# Editing a minibinder against a DUF3630 family protein

The target was a DUF3630 family protein from Alphaproteobacteria.

Target sequence: MAVTLLPLSNGHYSLEFEPMDLPSVESAIRDHYGVPDKRQYPTSAEYRFGGCSFTFQNEWDDPCLISGSAEGDEILRNLHKALDTAN

Starting binder sequence: SSPVFQQIVEKLTELIEKGAKAENISKVRQELLNVVREYLKVNRDKYRETKKELLRIATERSEKIAKKYGVSYKAVQRQAKHVISEIFNIVLLE

The predicted pose of the binder on its target:
Amino acid sequence: MAVTLLPLSNGHYSLEFEPMDLPSVESAIRDHYGVPDKRQYPTSAEYRFGGCSFTFQNEWDDPCLISGSAEGDEILRNLHKALDTAN
Amino acid sequence: SSPVFQQIVEKLTELIEKGAKAENISKVRQELLNVVREYLKVNRDKYRETKKELLRIATERSEKIAKKYGVSYKAVQRQAKHVISEIFNIVLLE
Repeated sequence: MAVTLLPLSNGHYSLEFEPMDLPSVESAIRDHYGVPDKRQYPTSAEYRFGGCSFTFQNEWDDPCLISGSAEGDEILRNLHKALDTAN
Repeated sequence: SSPVFQQIVEKLTELIEKGAKAENISKVRQELLNVVREYLKVNRDKYRETKKELLRIATERSEKIAKKYGVSYKAVQRQAKHVISEIFNIVLLE
């Protein structure tokens, strides 16, 4: 499983992963934060969990969850850690 | 091609460059949103094709610009793709 934490130029993180690993990422979210609320937009989705909002994008088989806050960054860091040890 | 589309490409390139330099992009993002809104007023049925072409251009420009400034091309590219998606979501929901 090649889940990586990508620092963006705006100072926040993107959790990057392969399409085949999406079920594992969703399981990690469920296990640590509960079932996320999902809202579909024309070109992306919003995931809400852990009291934070994240942007899910999957344009060219390159899924990611993008944080917009320091609190969200910490959540992505925790998920990355959990997914890395499960591997 | 369309003069308005060329303005989109110009603003997108400027946004990518400012992002790679870790500069504030709020003003350029708003300018890009305005030009995309103008373009999609008469090209809304082509939004998927337009977005796909902008993603291709963003990928190409991000690689060149990231190399120019010695920063991660993946980070520059992801930021550009995120802004494009954000803008299209806004315009398409109006």

All structures and binding changes described here were predicted by computation, not observed in experiments.

## Round 1: p.Gly19Ile and p.Lys51Tyr

Carrying p.Gly19Ile and p.Lys51Tyr, the binder was predicted to bind far better than the starting design. In helix 3, Tyr51 kept the lysine's contact with target Thr43 but gave up its salt bridge to target Glu59. Position 19, in helix 1, only grazed target Ser9 before and after. Neither edit could be credited alone. This variant became the template, the best design so far and the basis for further edits.

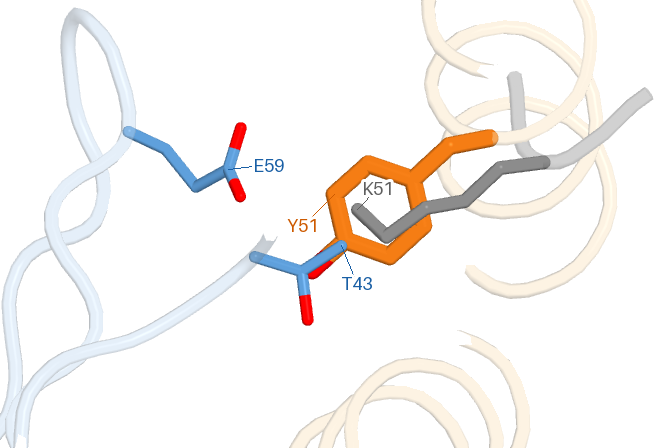
The p.Lys51Tyr edit beside target Thr43 and Glu59, with the old side chain gray, the new one orange and target residues blue. Throughout, dashed lines are the polar contacts of just the one model drawn; the discussion ignores those that don't recur across predictions.

## Round 2: p.Lys74Ile and p.Ala75Tyr

The pair p.Lys74Ile and p.Ala75Tyr was predicted to reduce affinity sharply relative to the template. Both original residues, in helix 4, rested against target Leu6. The variant could not be placed reliably on the target, so its contacts were unknown. Tyrosine may have been too large for the alanine's space. Both edits were dropped.

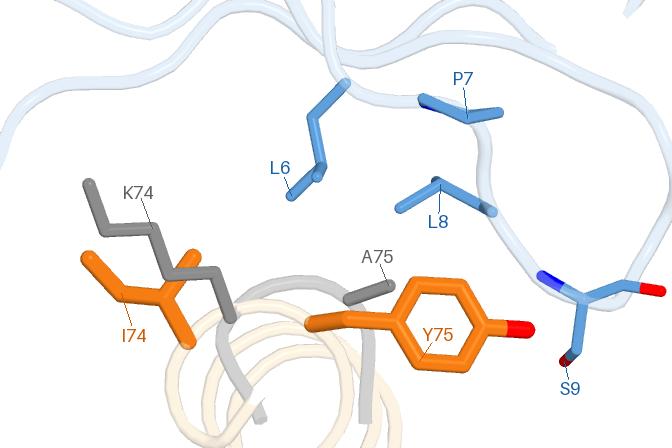
The p.Ala75Tyr and p.Lys74Ile edits with target Leu6, Pro7, Leu8 and Ser9.

## Round 3: p.Leu93Val

The p.Leu93Val variant was modelled to bind about as tightly as the template. Near the end of helix 4, Leu93 had touched target Tyr41 and Pro42, whereas the shorter valine reached only the proline. The tyrosine contact therefore seemed dispensable here. The template kept leucine.

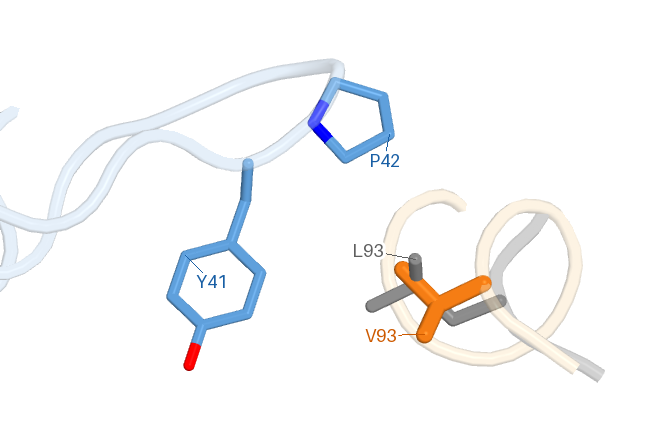
The p.Leu93Val edit with target Tyr41 and Pro42.

## Round 4: p.Lys74Phe

The binder received p.Lys74Phe, and the predicted outcome was a decline in binding. Phenylalanine lay against target Leu6 just as lysine had, so the contacts did not explain the loss. The position may suit a flexible, polar side chain better than a rigid ring. Lysine stayed.

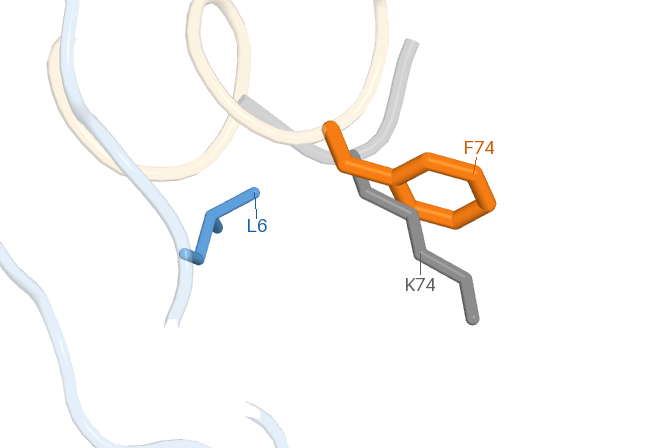
The p.Lys74Phe edit with target Leu6.

## Round 5: p.His82Asn and p.Leu93His

For p.His82Asn with p.Leu93His, the computed verdict was a less stable complex. In helix 4, Asn82 stayed against target Ile66 and hydrogen-bonded to target Gln57, but lost the histidine's contact with target Thr55. His93 made no lasting contact where leucine had met target Tyr41 and Pro42. Lost packing at either site could have been responsible, and neither edit was kept.

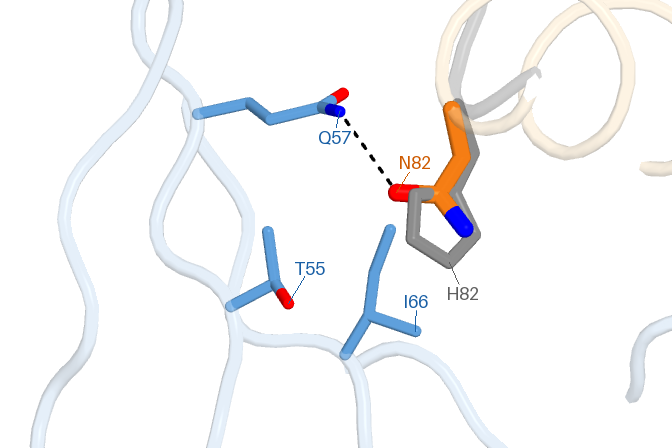
The p.His82Asn edit with target Thr55, Gln57 and Ile66.

## Round 6: p.Tyr51Val

With p.Tyr51Val, the target was expected to be held about equally tightly. Valine touched target Trp60 instead of Thr43, and binder Tyr47 settled against target Pro42. An aromatic ring was apparently not essential at position 51. The template was unchanged.

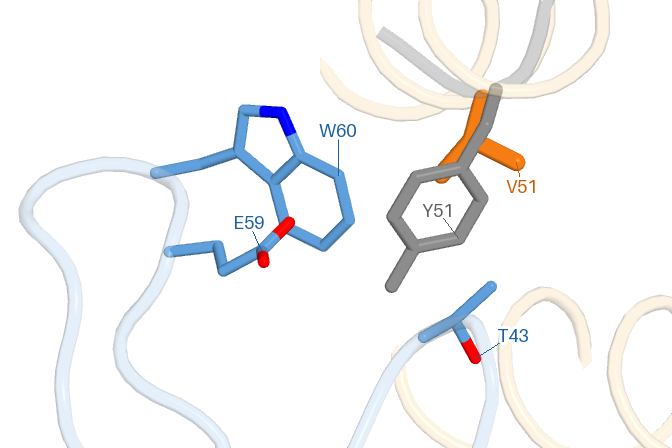
The p.Tyr51Val edit with target Thr43, Glu59 and Trp60.

## Round 7: p.Pro3Arg and p.Val42Lys

Carrying p.Pro3Arg and p.Val42Lys, the binder was essentially unchanged in predicted binding. These positions, in helices 1 and 2, had no persistent contact with the target before or after, so the added charges presumably found no partners. Neither edit was carried forward.

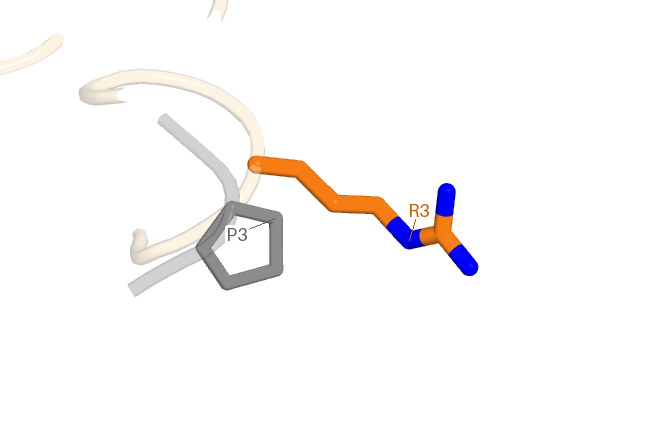
The p.Pro3Arg edit, with no target residue near enough to be drawn.

## Round 8: p.Phe88Trp and p.Leu92Ser

Together, p.Phe88Trp and p.Leu92Ser were predicted to reduce affinity. In helix 4, either ring at position 88 only brushed target Thr43, while Ser92 still met target Pro42. A small, polar serine probably covered the nonpolar proline less well than leucine had, although a cost from tryptophan could not be excluded. Both edits were discarded.

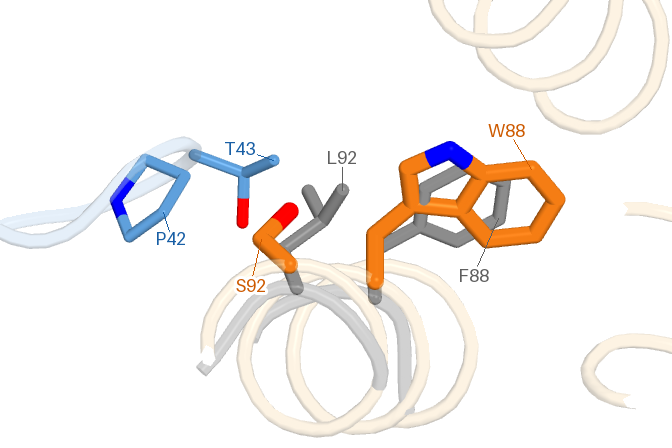
The p.Leu92Ser and p.Phe88Trp edits with target Pro42 and Thr43.

## Round 9: p.Asn89Ile

The p.Asn89Ile variant was modelled to bind far less tightly than the template. Asn89, in helix 4, had hydrogen-bonded to the backbone of target Thr43 and to the side chains of target Thr43 and Ser44. Isoleucine, similar in size but lacking the amide, kept only the contact with target Tyr41. Binder Ser85 also lost hydrogen bonds, suggesting that the asparagine anchored a wider polar network. It was retained.

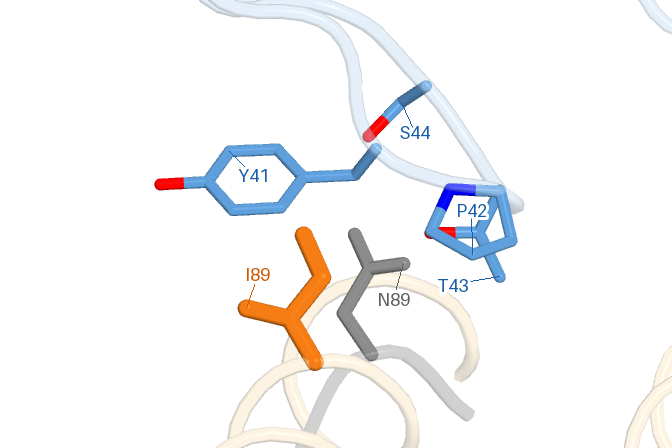
The p.Asn89Ile edit with target Tyr41, Pro42, Thr43 and Ser44.

## Round 10: p.Tyr51Asn

The edit p.Tyr51Asn was made, and predicted binding declined. Asparagine only skimmed target Thr43 and Glu59, whereas tyrosine had pressed against the threonine. Since valine had been tolerated, the likely problem was poor packing by a polar side chain rather than size alone. Tyrosine stayed.

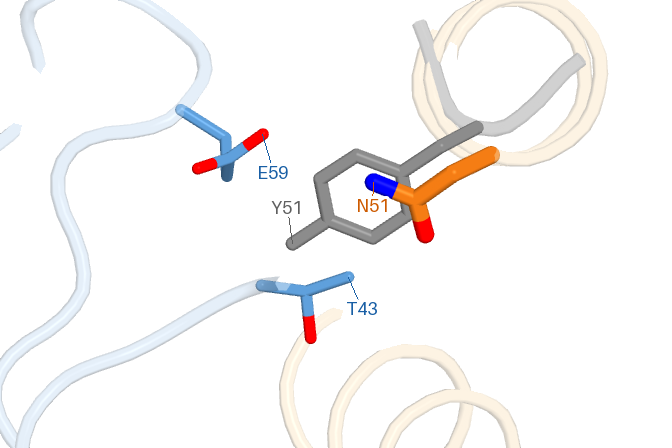
The p.Tyr51Asn edit with target Thr43 and Glu59.

## Round 11: p.Arg78His

The edit p.Arg78His was computed to destabilize the complex. Arg78, in helix 4, had lain across target Leu6, Leu8 and Cys64, formed salt bridges with target Glu16 and Asp62, and hydrogen-bonded to that aspartate's backbone. Histidine kept the nonpolar contacts and hydrogen-bonded to target Ser14 and Glu16, but made neither salt bridge. Its new contacts apparently could not replace arginine's charge and reach, and the edit was rejected.

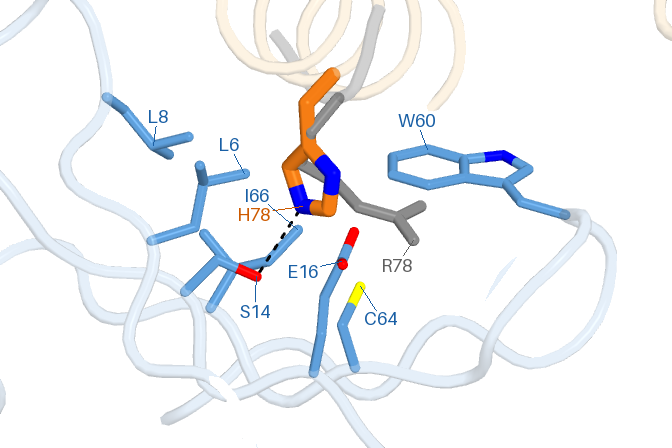
The p.Arg78His edit with target Leu6, Leu8, Ser14, Glu16, Trp60, Cys64 and Ile66.

## Round 12: p.Tyr51His

With p.Tyr51His, the binder was expected to hold the target about as firmly as before. Histidine preserved the contact with target Thr43 and also leaned on target Glu59, consistent with a position that accepted several shapes able to pack. The template kept tyrosine.

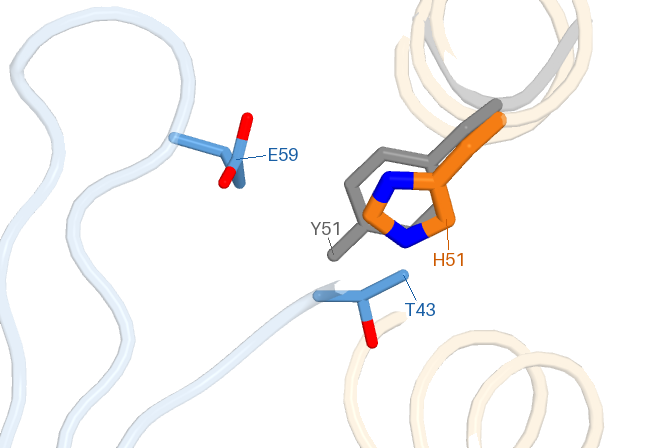
The p.Tyr51His edit with target Thr43 and Glu59.

## Round 13: p.Gln79Glu

Carrying p.Gln79Glu, the binder roughly matched the template in predicted binding. Gln79, in helix 4, had lightly touched target Leu8, Ser9 and Asn10. Glutamate hydrogen-bonded to the serine's backbone and side chain, but the cost of drawing a charge out of water may have cancelled that gain. Glutamine remained.

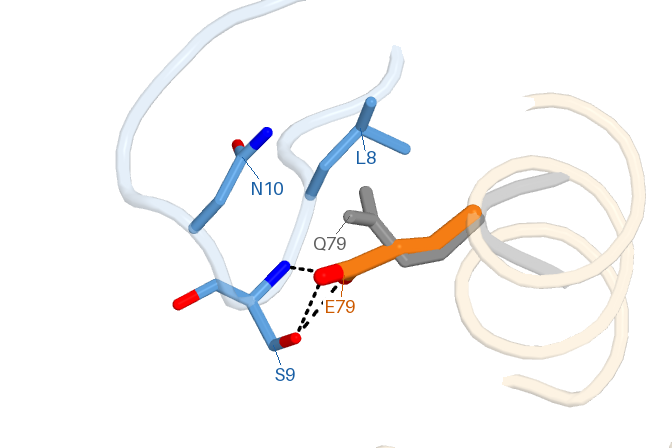
The p.Gln79Glu edit with target Leu8, Ser9 and Asn10.

## Round 14: p.His82Trp and p.Asn89Leu

The combination of p.His82Trp and p.Asn89Leu was predicted to reduce affinity greatly. Trp82 spread beyond target Thr55 and Ile66 to target Leu8, Ser67 and Gly68, while Leu89 lost the hydrogen bonds to target Thr43 and Ser44. The resemblance to round 9 pointed to position 89, though the tryptophan's own effect was not isolated. Neither edit was kept.

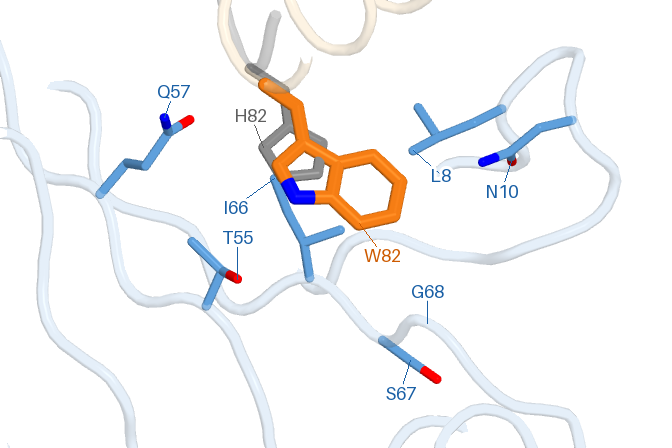
The p.His82Trp edit with target Leu8, Asn10, Thr55, Gln57, Ile66, Ser67 and Gly68.

## Round 15: p.Ile19Lys and p.Tyr51Glu

The variant with p.Ile19Lys and p.Tyr51Glu was modelled to bind less tightly than the template. Lys19, like isoleucine, scarcely reached target Ser9. Glu51 still met target Thr43 but placed a negative charge near target Glu59. Repulsion was a plausible cause, although the edits were not separated. Both were dropped.

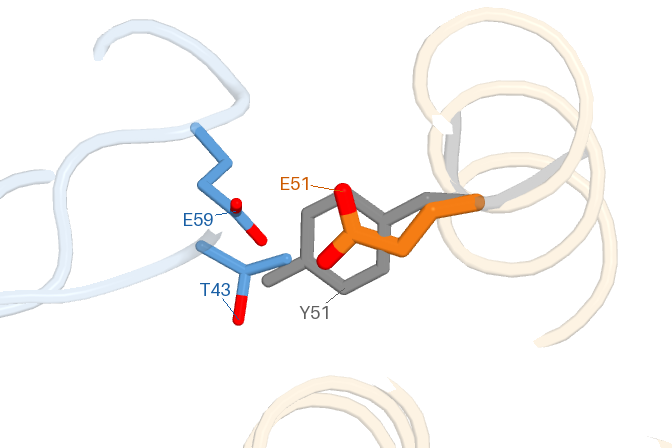
The p.Tyr51Glu edit with target Thr43 and Glu59.

## Round 16: p.Lys74Gln and p.His82Phe

The binder received p.Lys74Gln and p.His82Phe, and predicted binding hardly changed. Gln74 maintained the contact with target Leu6, and Phe82 those with target Thr55 and Ile66. Unless opposing effects cancelled, a flexible polar chain and a medium-sized ring seemed sufficient at these respective sites. The template stood.

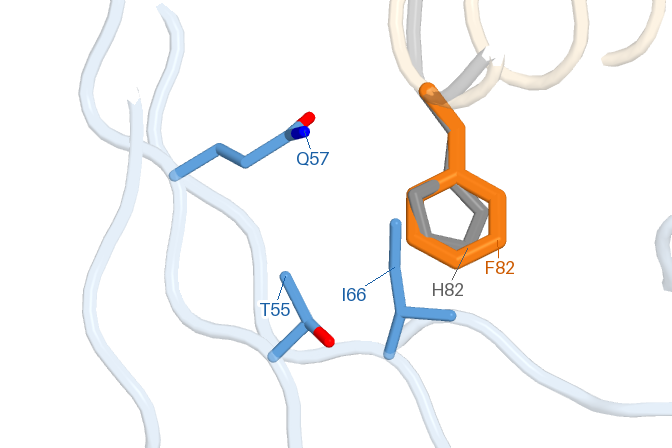
The p.His82Phe edit with target Thr55, Gln57 and Ile66.

## Round 17: p.Lys81Phe

For p.Lys81Phe, the computed verdict was a more stable complex. This helix 4 position traded a salt bridge with target Asp62 for packing against target Glu59 and Trp60, and its backbone hydrogen-bonded to target Gln57. Binder Lys74 took over pairing with the aspartate, while binder Tyr51 and the Ile19 backbone gained hydrogen bonds to target Glu59 and Ser9, respectively. The ring probably buried nonpolar surface at little electrostatic cost. This variant became the template.

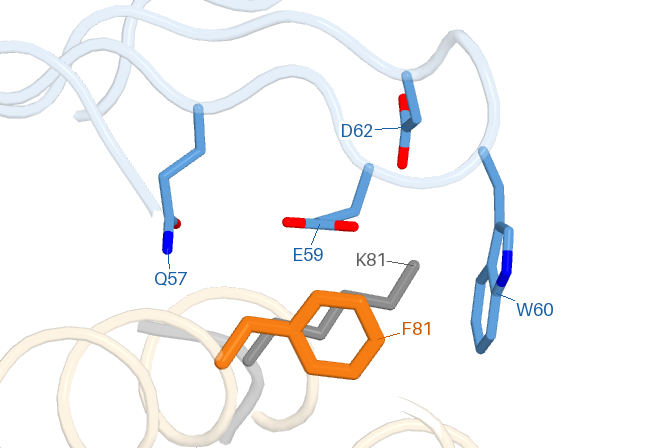
The p.Lys81Phe edit with target Gln57, Glu59, Trp60 and Asp62.

## Round 18: p.Lys52Gln

With p.Lys52Gln, the target was expected to be held more tightly than by the new template. In helix 3, Lys52 had only grazed target Trp60. Glutamine, whose amide can both donate and accept hydrogen bonds, bonded to target Glu59 and Trp60. This apparently outweighed the loss of the bond between the binder's Phe81 backbone and target Gln57. The edit was kept.

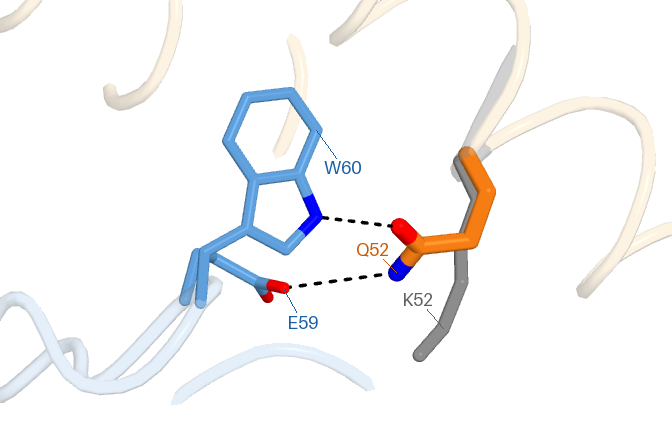
The p.Lys52Gln edit with target Glu59 and Trp60.

## The final design and the target's preferences

The best design overall carried p.Gly19Ile, p.Lys51Tyr, p.Lys52Gln and p.Lys81Phe. It was predicted to bind far better than the start, and its interface was modelled with confidence.

Final binder sequence: SSPVFQQIVEKLTELIEKIAKAENISKVRQELLNVVREYLKVNRDKYRETYQELLRIATERSEKIAKKYGVSYKAVQRQAFHVISEIFNIVLLE

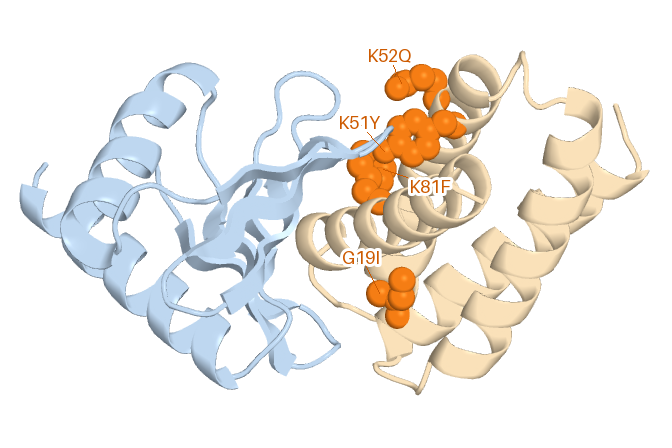
The whole final complex, with the target pale blue, the binder pale orange and side chains that differ from the start as orange spheres.

The predictions favored an interface carried mainly by binder helix 4. Position 89 needed asparagine's hydrogen bonds to target Thr43 and Ser44, supported by binder Ser85. Position 78 suited arginine, long enough to cross the nonpolar strand surface and charged to pair with target Glu16 and Asp62. Around them, the models favored an aromatic ring at 81 against target Glu59 and Trp60, a medium-sized ring at 82 over target Thr55 and Ile66, and aliphatic residues at 92 and 93 near target Pro42.

In binder helix 3, the predictions favored an uncharged side chain that packed well at 51 (tyrosine, histidine or valine) and glutamine at 52 to hydrogen-bond with target Glu59 and Trp60.

The clearest choices to avoid, by predicted affinity, were a hydrophobic residue at 89, histidine at 78, phenylalanine at 74 and asparagine at 51. Paired edits argued more tentatively against charge at 51, bulk at 75, asparagine at 82 and polar residues at 92 or 93.